# Substitutions in a minibinder against a SnoaL-like domain protein

The target is a SnoaL-like domain-containing protein from Pseudomonadota.

Target sequence: MGAEKMNRAAAECFVAAWCANWCRVDIEAVVAHLADNAEMRSPLALKLTDSPIVTGAENIRAYWQRAYGHVESADLKILNWSWDDTIARLTVWWQLDDTRASEFMDFDDAGRVVRSEAFYGK

Starting minibinder: SVTKRDLHKLFMRKMDEFSGEAVQAFLTALNTNDPKDIRKAYEILYSNGHYEFAELVYRYLKQVEAQ

Modelled complex:
């Protein structure tokens, strides 16, 4: 019962939690926000798995463990974020160490991430 | 000294330059922290012409072997 549609207030709480979880590199906590059938697109996934898209929360967890399992903490900062209520899309501008990126995350009606993609830049 | 975090940070900056084999070997090395895996990553990086990054990996290998 009670799938709850994301709104801006929930998106703000999600951004705070997402940032904190990645700063601790708490992969399980980040995965807990994913829909079971979530898709994540990453250039690193192409190098590790022969596909730029990782499909499924369990596969995403395994991929993150391969990519970041050796990291104990990170310096992740949220530079800005926006929420588009009409399509349930969060866009985040973040900085990890000296790397800046933008990332979108799409949410389903239960408030879980169904799709994400990060874009690395300067 | 060279840390795993330093290596991973530099790796992410240079990721597009590395072959899939090099990427897989390097991340395996950091995850296992086993000298044999670290040496394999070094050898692949060196043979692929990534001399500066390979030297950092080699320094890290020597730190691990000294423990």
């Amino acid at each position: 019962m009670g799938a709850e549609k994301m709104n801006r207030a929930a998106a703000e709480c999600f951004v705070a939690a997402w940032c904190a979880n990645w700063c601790r590199v708490d992969i399980e906590a980040v995965v807990a926000h994913l829909a079971d059938n979530a898709e994540m697109r990453s250039p690193l996934a192409l190098k590790l798995t022969d596909s730029p898209i990782v499909t499924g929360a369990e596969n995403i967890r395994a991929y993150w463990q391969r990519a970041y399992g050796h990291v104990e903490s990170a310096d992740l900062k949220i530079l800005n974020w926006s929420w588009d209520d009409t399509i349930a899309r969060l866009t985040v501008w973040w900085q990890l160490d000296d790397t800046r990126a933008s990332e979108f995350m799409d949410f389903d009606d239960a408030g879980r991430v169904v799709r994400s993609e990060a874009f690395y830049g300067k | 000294s060279v840390t795993k975090r330093d290596l991973h940070k530099l790796f992410m900056r240079k990721m597009d330059e590395f072959s899939g084999e090099a990427v897989q070997a390097f991340l395996t090395a950091l995850n296992t922290n086993d000298p044999k895996d670290i040496r394999k990553a070094y050898e692949i990086l060196y043979s692929n012409g990534h001399y500066e990054f390979a030297e950092l990996v080699y320094r890290y290998l020597k730190q691990v072997e000294a423990q």

All structures and binding changes described here are computational predictions, not experimental observations.

1. The first round tests R5S in helix 1 of the binder, where Arg5 lies against the target's Val71 and forms a salt bridge with its Asp97. The substitution is predicted to be neutral, and the starting design remains the template, the best design so far. Ser5 makes no lasting contact with the target, which suggests that the salt bridge contributes little, as is common for ion pairs near solvent.

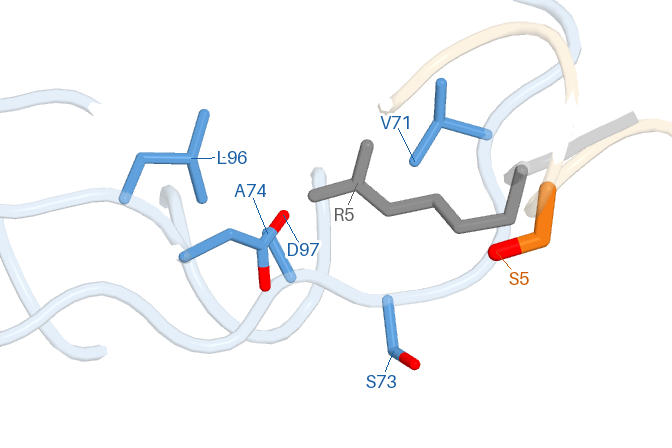
R5S near target Val71, Leu96 and Asp97, with the old side chain in gray, the new one in orange and target residues in blue. Each close-up shows one of several predicted models, with close polar atoms joined by dashes; the discussion ignores those that don't recur across predictions.

2. H8S/Q24Y changes helices 1 and 2 together. Binder His8 hydrogen-bonds to the backbone of target Ala67 and rests against Tyr68, His70 and Val71, while binder Gln24 bonds to the backbone of target Lys47 and touches Leu48. The pair ranks worse and is dropped. No reliable complex emerges, so the new contacts are unknown. Lost bulk at 8 or added bulk at 24 could each be responsible.

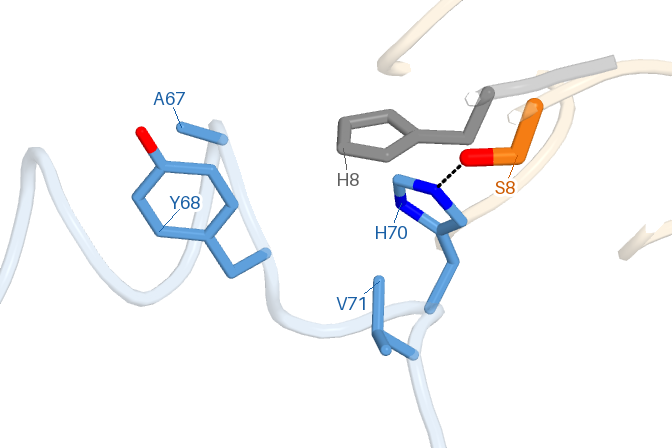
H8S with target Ala67, Tyr68, His70 and Val71.

3. Both substitutions in V23E/N31Q fall in helix 2. Val23 sits against the target's Lys47 and Leu48, and Asn31 hydrogen-bonds to the target's His70 and the backbone of its Arg66. This variant is computed to be strongly unfavorable, and its placement on the target is uncertain. A carboxylate beside a leucine may be costly to desolvate, and a longer amide may overshoot its partners, but the round cannot separate these effects.

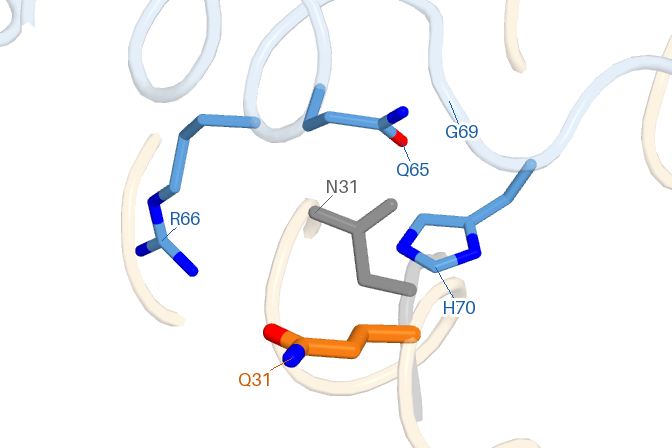
N31Q beside target Gln65, Arg66, Gly69 and His70.

4. R13K exchanges one basic residue for another in helix 1, where Arg13 lies along target Asp98 and forms a salt bridge with it. The variant ranks about level with the template, which is kept. Lys13 only grazes the aspartate. As in round 1, losing an ion pair with this acidic target loop appears to cost little.

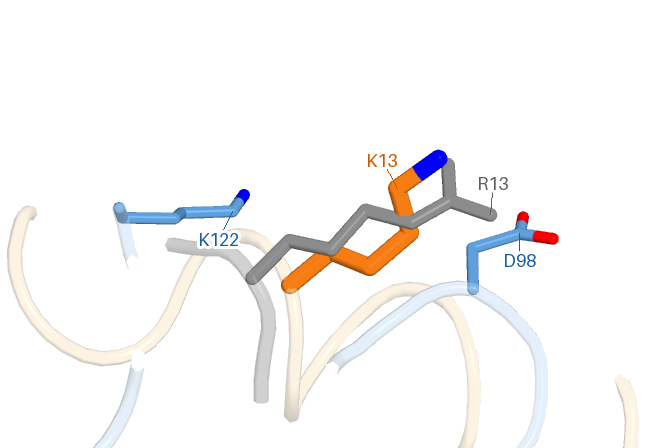
R13K with target Asp98 and Lys122.

5. F11L replaces a helix 1 ring that leans on target Leu44. The predicted effect is neutral, so Phe11 stays. Leu11 has no persistent target contact. Elsewhere, binder His8 trades its hydrogen bond to the target's Ala67 backbone for one to His70, and binder Leu27 gains contact with Ala67. Either the ring's contact is minor or these adjustments make up for it.

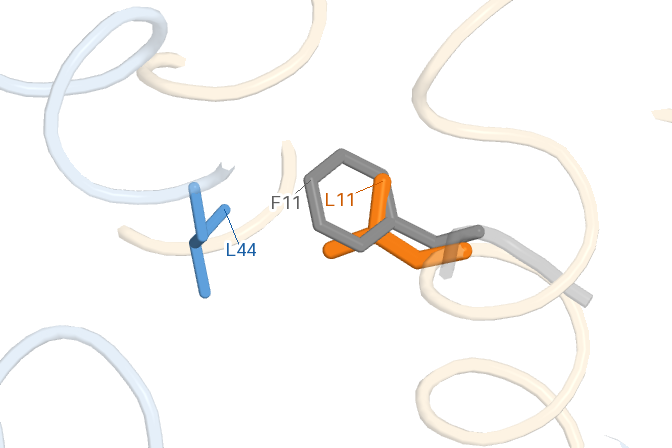
F11L next to target Leu44.

6. In D16E/F18D, both original residues meet target Lys47: Asp16 brushes it from helix 1, and Phe18, in the following loop, hydrogen-bonds to it through its own backbone. The combination is predicted to be deleterious and yields no trustworthy bound arrangement. A backbone bond needs no particular side chain, but replacing a phenyl ring with a charge might unsettle the loop that presents it. A contribution from Glu16 cannot be excluded.

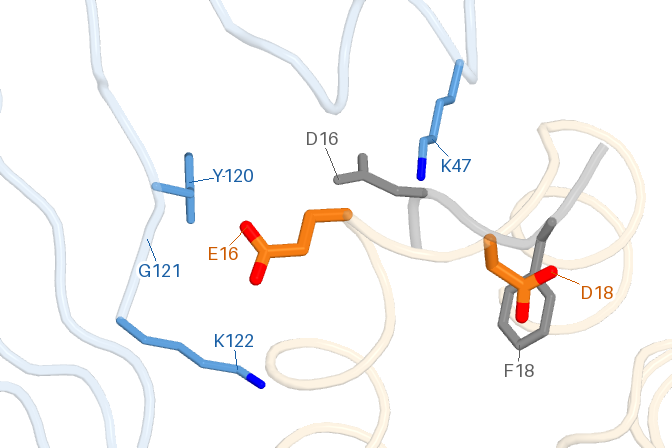
D16E/F18D with target Lys47, Tyr120, Gly121 and Lys122.

7. D16Y puts an aromatic ring in place of the same aspartate, with its glancing contact to target Lys47. The ranking is essentially unchanged, and the substitution is not carried forward. Tyr16 does reach the target's Pro43 and Tyr120, so the added contacts alone do not explain the result.

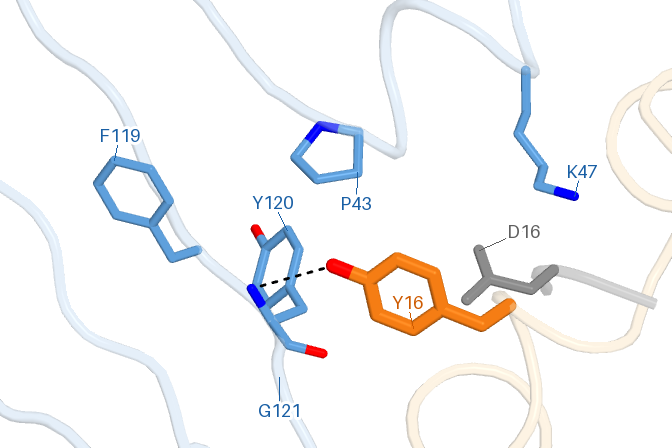
D16Y among target Pro43, Lys47, Phe119 and Tyr120.

8. Q24W/L27Y alters successive turns of helix 2. Gln24 and Leu27 both touch target Leu48, and Gln24 also bonds to the backbone of target Lys47. The design ranks far worse, with no dependable binding geometry to inspect. Two large aromatics plausibly hold the helix away from the target, though either might do most of the damage.

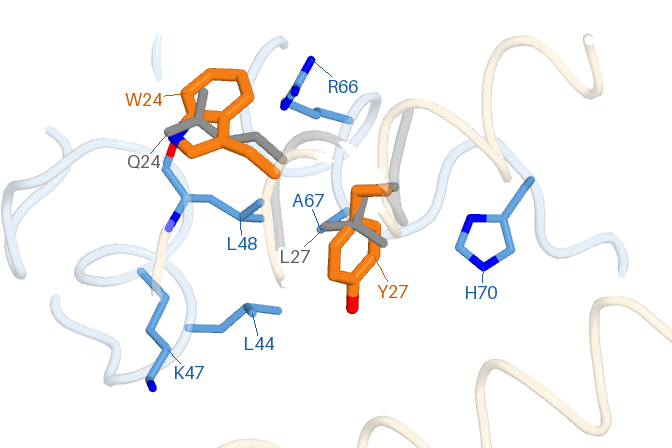
Q24W/L27Y with target Leu44, Lys47, Leu48, Arg66, Ala67 and His70.

9. Next comes H8T/L27Q. Binder His8 contacts the target's Ala67 backbone, Tyr68, His70 and Val71, and binder Leu27 covers target Leu48. The pair is computed to be highly unfavorable, and the binder cannot be placed with any certainty. Threonine probably lacks the ring's reach, while glutamine brings a polar amide to a nonpolar contact. Both variants that alter Leu27 fare very poorly, but neither isolates it.

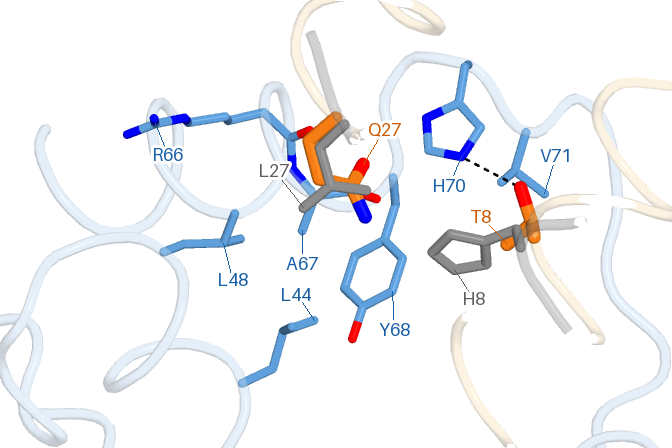
H8T/L27Q with target Leu44, Leu48, Ala67, Tyr68, His70 and Val71.

10. L30R is a single substitution in helix 2, where Leu30 rests on target His70. It ranks worse, leaving the starting design as the template. The modelled complex is too uncertain to show what Arg30 does. The likely reading is that a compact hydrocarbon suits this contact with the imidazole better than a long, flexible, charged chain.

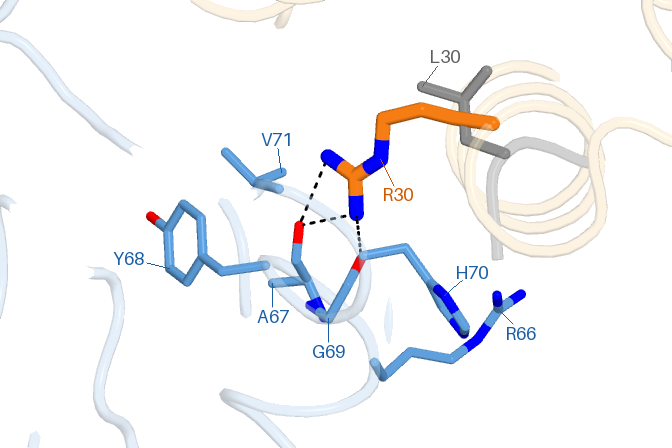
L30R beside the target segment from Arg66 to Val71.

11. M15L changes a helix 1 residue that lies on the target's Pro43 and Leu44. The substitution is predicted to be beneficial, and this variant becomes the template. Leu15 retains those contacts, adds target Tyr120 and hydrogen-bonds through its backbone to target Lys47, although binder His8 loses touch with target Val71. The branched, less flexible leucine may fill this nonpolar patch more snugly and seat the helix better.

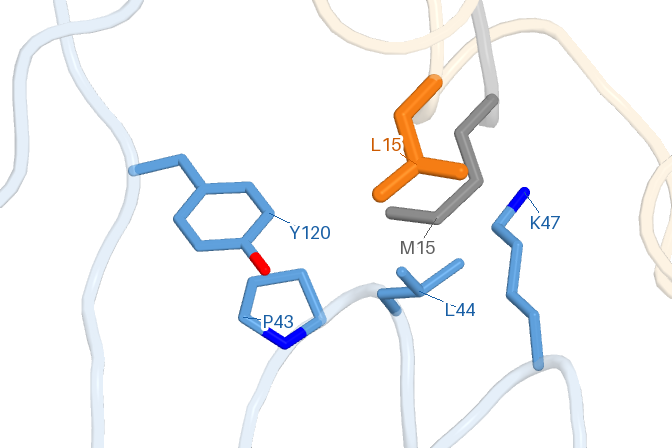
M15L with target Pro43, Leu44, Lys47 and Tyr120.

12. On the Leu15 template, V23I adds one carbon to the valine that sits against target Lys47 and Leu48. The result ranks far worse and is discarded. No credible bound structure is available to show why. Because isoleucine preserves both hydrophobicity and β-branching, size is the likeliest cause, with little room to spare where helix 2 meets the target.

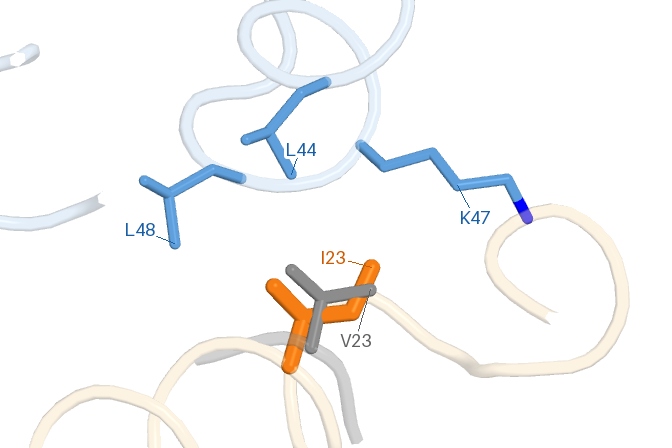
V23I near target Leu44, Lys47 and Leu48.

13. F53L lies in binder helix 4, where Phe53 has no sustained contact with the target. It is computed to be favorable and joins M15L in the template. Leu53 is also away from the interface, and binder Arg5 and Gln24 lose their hydrogen bonds to the backbones of target Ser73 and Lys47, respectively. The contacts do not account for the gain; a change in the binder's internal packing is one possibility.

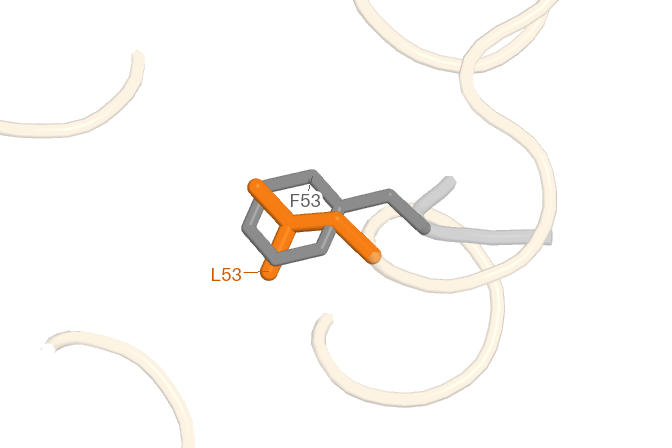
F53L, with no target residue near enough to be drawn.

14. V23Q returns to the valine facing target Lys47 and Leu48, this time with a neutral polar side chain. The prediction is strongly deleterious, with no well-defined complex, and Val23 is retained. Glutamine, isoleucine and the glutamate of the paired round 3 differ in chemistry but are all larger than valine, so a tight steric limit would fit every result here.

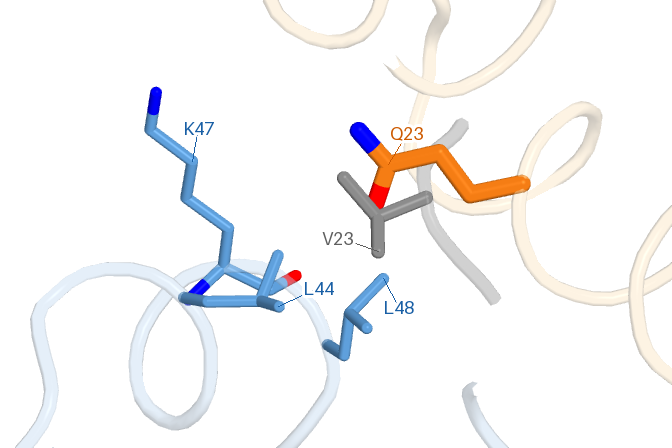
V23Q with target Leu44, Lys47 and Leu48.

15. H8F/M12F places phenylalanines one turn apart on helix 1. In the current template, His8 touches target Tyr68, and Met12 touches target Leu44 and Tyr120. The double substitution ranks better and is carried forward. Phe8 meets target Tyr68 and His70, while Phe12 leaves Leu44 for the target's Trp94, Leu96 and Thr99 and keeps Tyr120. Binder Asn31 loses a hydrogen bond to target His70. Broader burial of aromatic and aliphatic surface probably outweighs that loss, though neither ring can be credited alone.

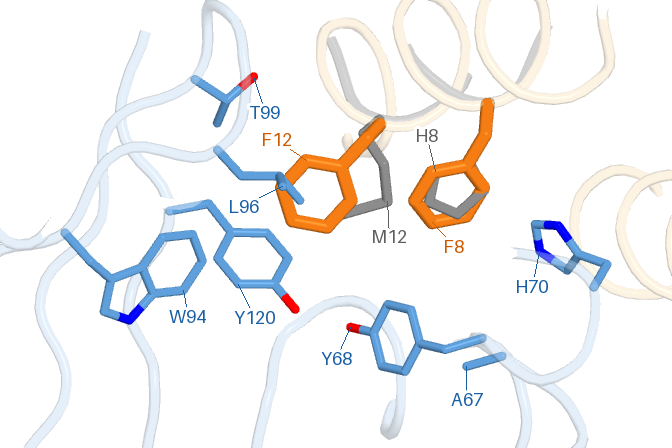
H8F/M12F with target Tyr68, His70, Trp94, Leu96, Thr99 and Tyr120.

16. N31Y replaces a helix 2 asparagine that now hydrogen-bonds to the backbone of target Arg66 and His70 and also lies against His70. The substitution is computed to be unfavorable, so the template stands. Tyr31 merely skims target Gln65 and Arg66, and binder Leu15 no longer packs against target Lys47. The short amide seems matched to the target's main chain in a way that a bulky phenol cannot reproduce.

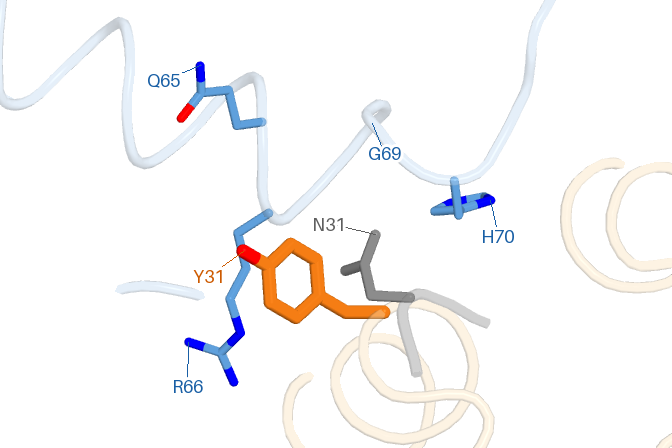
N31Y near target Gln65, Arg66, Gly69 and His70.

17. R13M/D16S removes two charges from helix 1. In this template, Arg13 makes only light contact with target Asp98 and Thr99, as Asp16 does with target Lys47. The variant ranks worse and is set aside. Met13 grazes Thr99 and Ser16 bonds through its backbone to Lys47, but binder Leu15 loses its packing against target Pro43 and Lys47. That indirect loss may explain the result, and it cannot be assigned to either substitution.

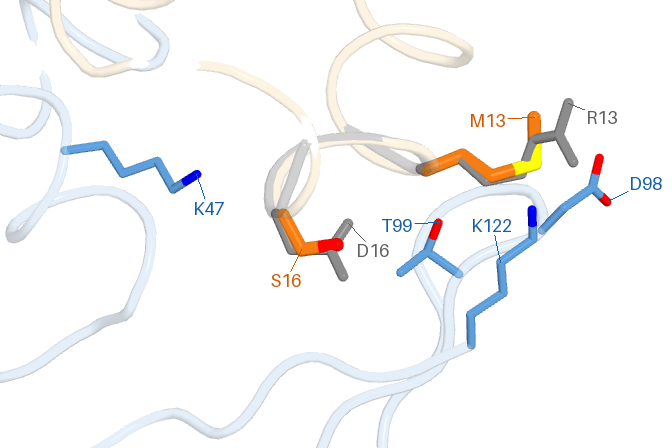
R13M/D16S with target Lys47, Asp98, Thr99 and Lys122.

The best design is the template from round 15, which carries H8F/M12F/M15L/F53L. It ranks far better than the starting design, and its interface is predicted with confidence.

Final sequence: SVTKRDLFKLFFRKLDEFSGEAVQAFLTALNTNDPKDIRKAYEILYSNGHYELAELVYRYLKQVEAQ

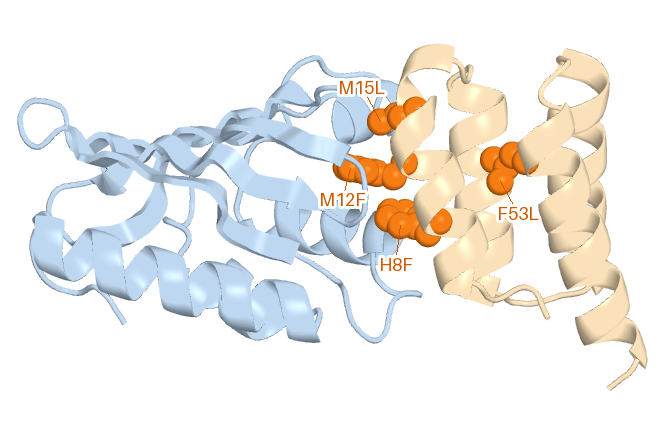
The whole final complex, with the target in pale blue, the binder in pale orange and the side chains that differ from the start as orange spheres.

For this target, the predictions favor a hydrophobic face on binder helix 1. Leucine suits position 15, against the target's Pro43, Leu44, Lys47 and Tyr120. Phenylalanines at 8 and 12 are favored as a pair, the first on target Tyr68 and His70 and the second on the strand residues Trp94, Leu96, Thr99 and Tyr120. Away from the interface, leucine is preferred to phenylalanine at binder position 53, for reasons the contacts leave open.

On helix 2, the predictions favor compact side chains. Valine at 23, against target Lys47 and Leu48, is the clearest preference, since even isoleucine is poorly tolerated. Leucine is preferred to arginine at 30, and asparagine to tyrosine at 31, where it bonds to the target backbone. Binder Gln24, Leu27 and the loop residue Phe18 also look worth keeping, though that evidence comes only from paired substitutions.

Binder positions 5, 11, 13 and 16 each tolerate the single substitution tried, and neither salt bridge to the target's Asp97 and Asp98 appears essential by itself. The changes to avoid, on these predictions, are added bulk or charge on the contact face of helix 2 and neighboring substitutions that loosen the packing of binder Leu15.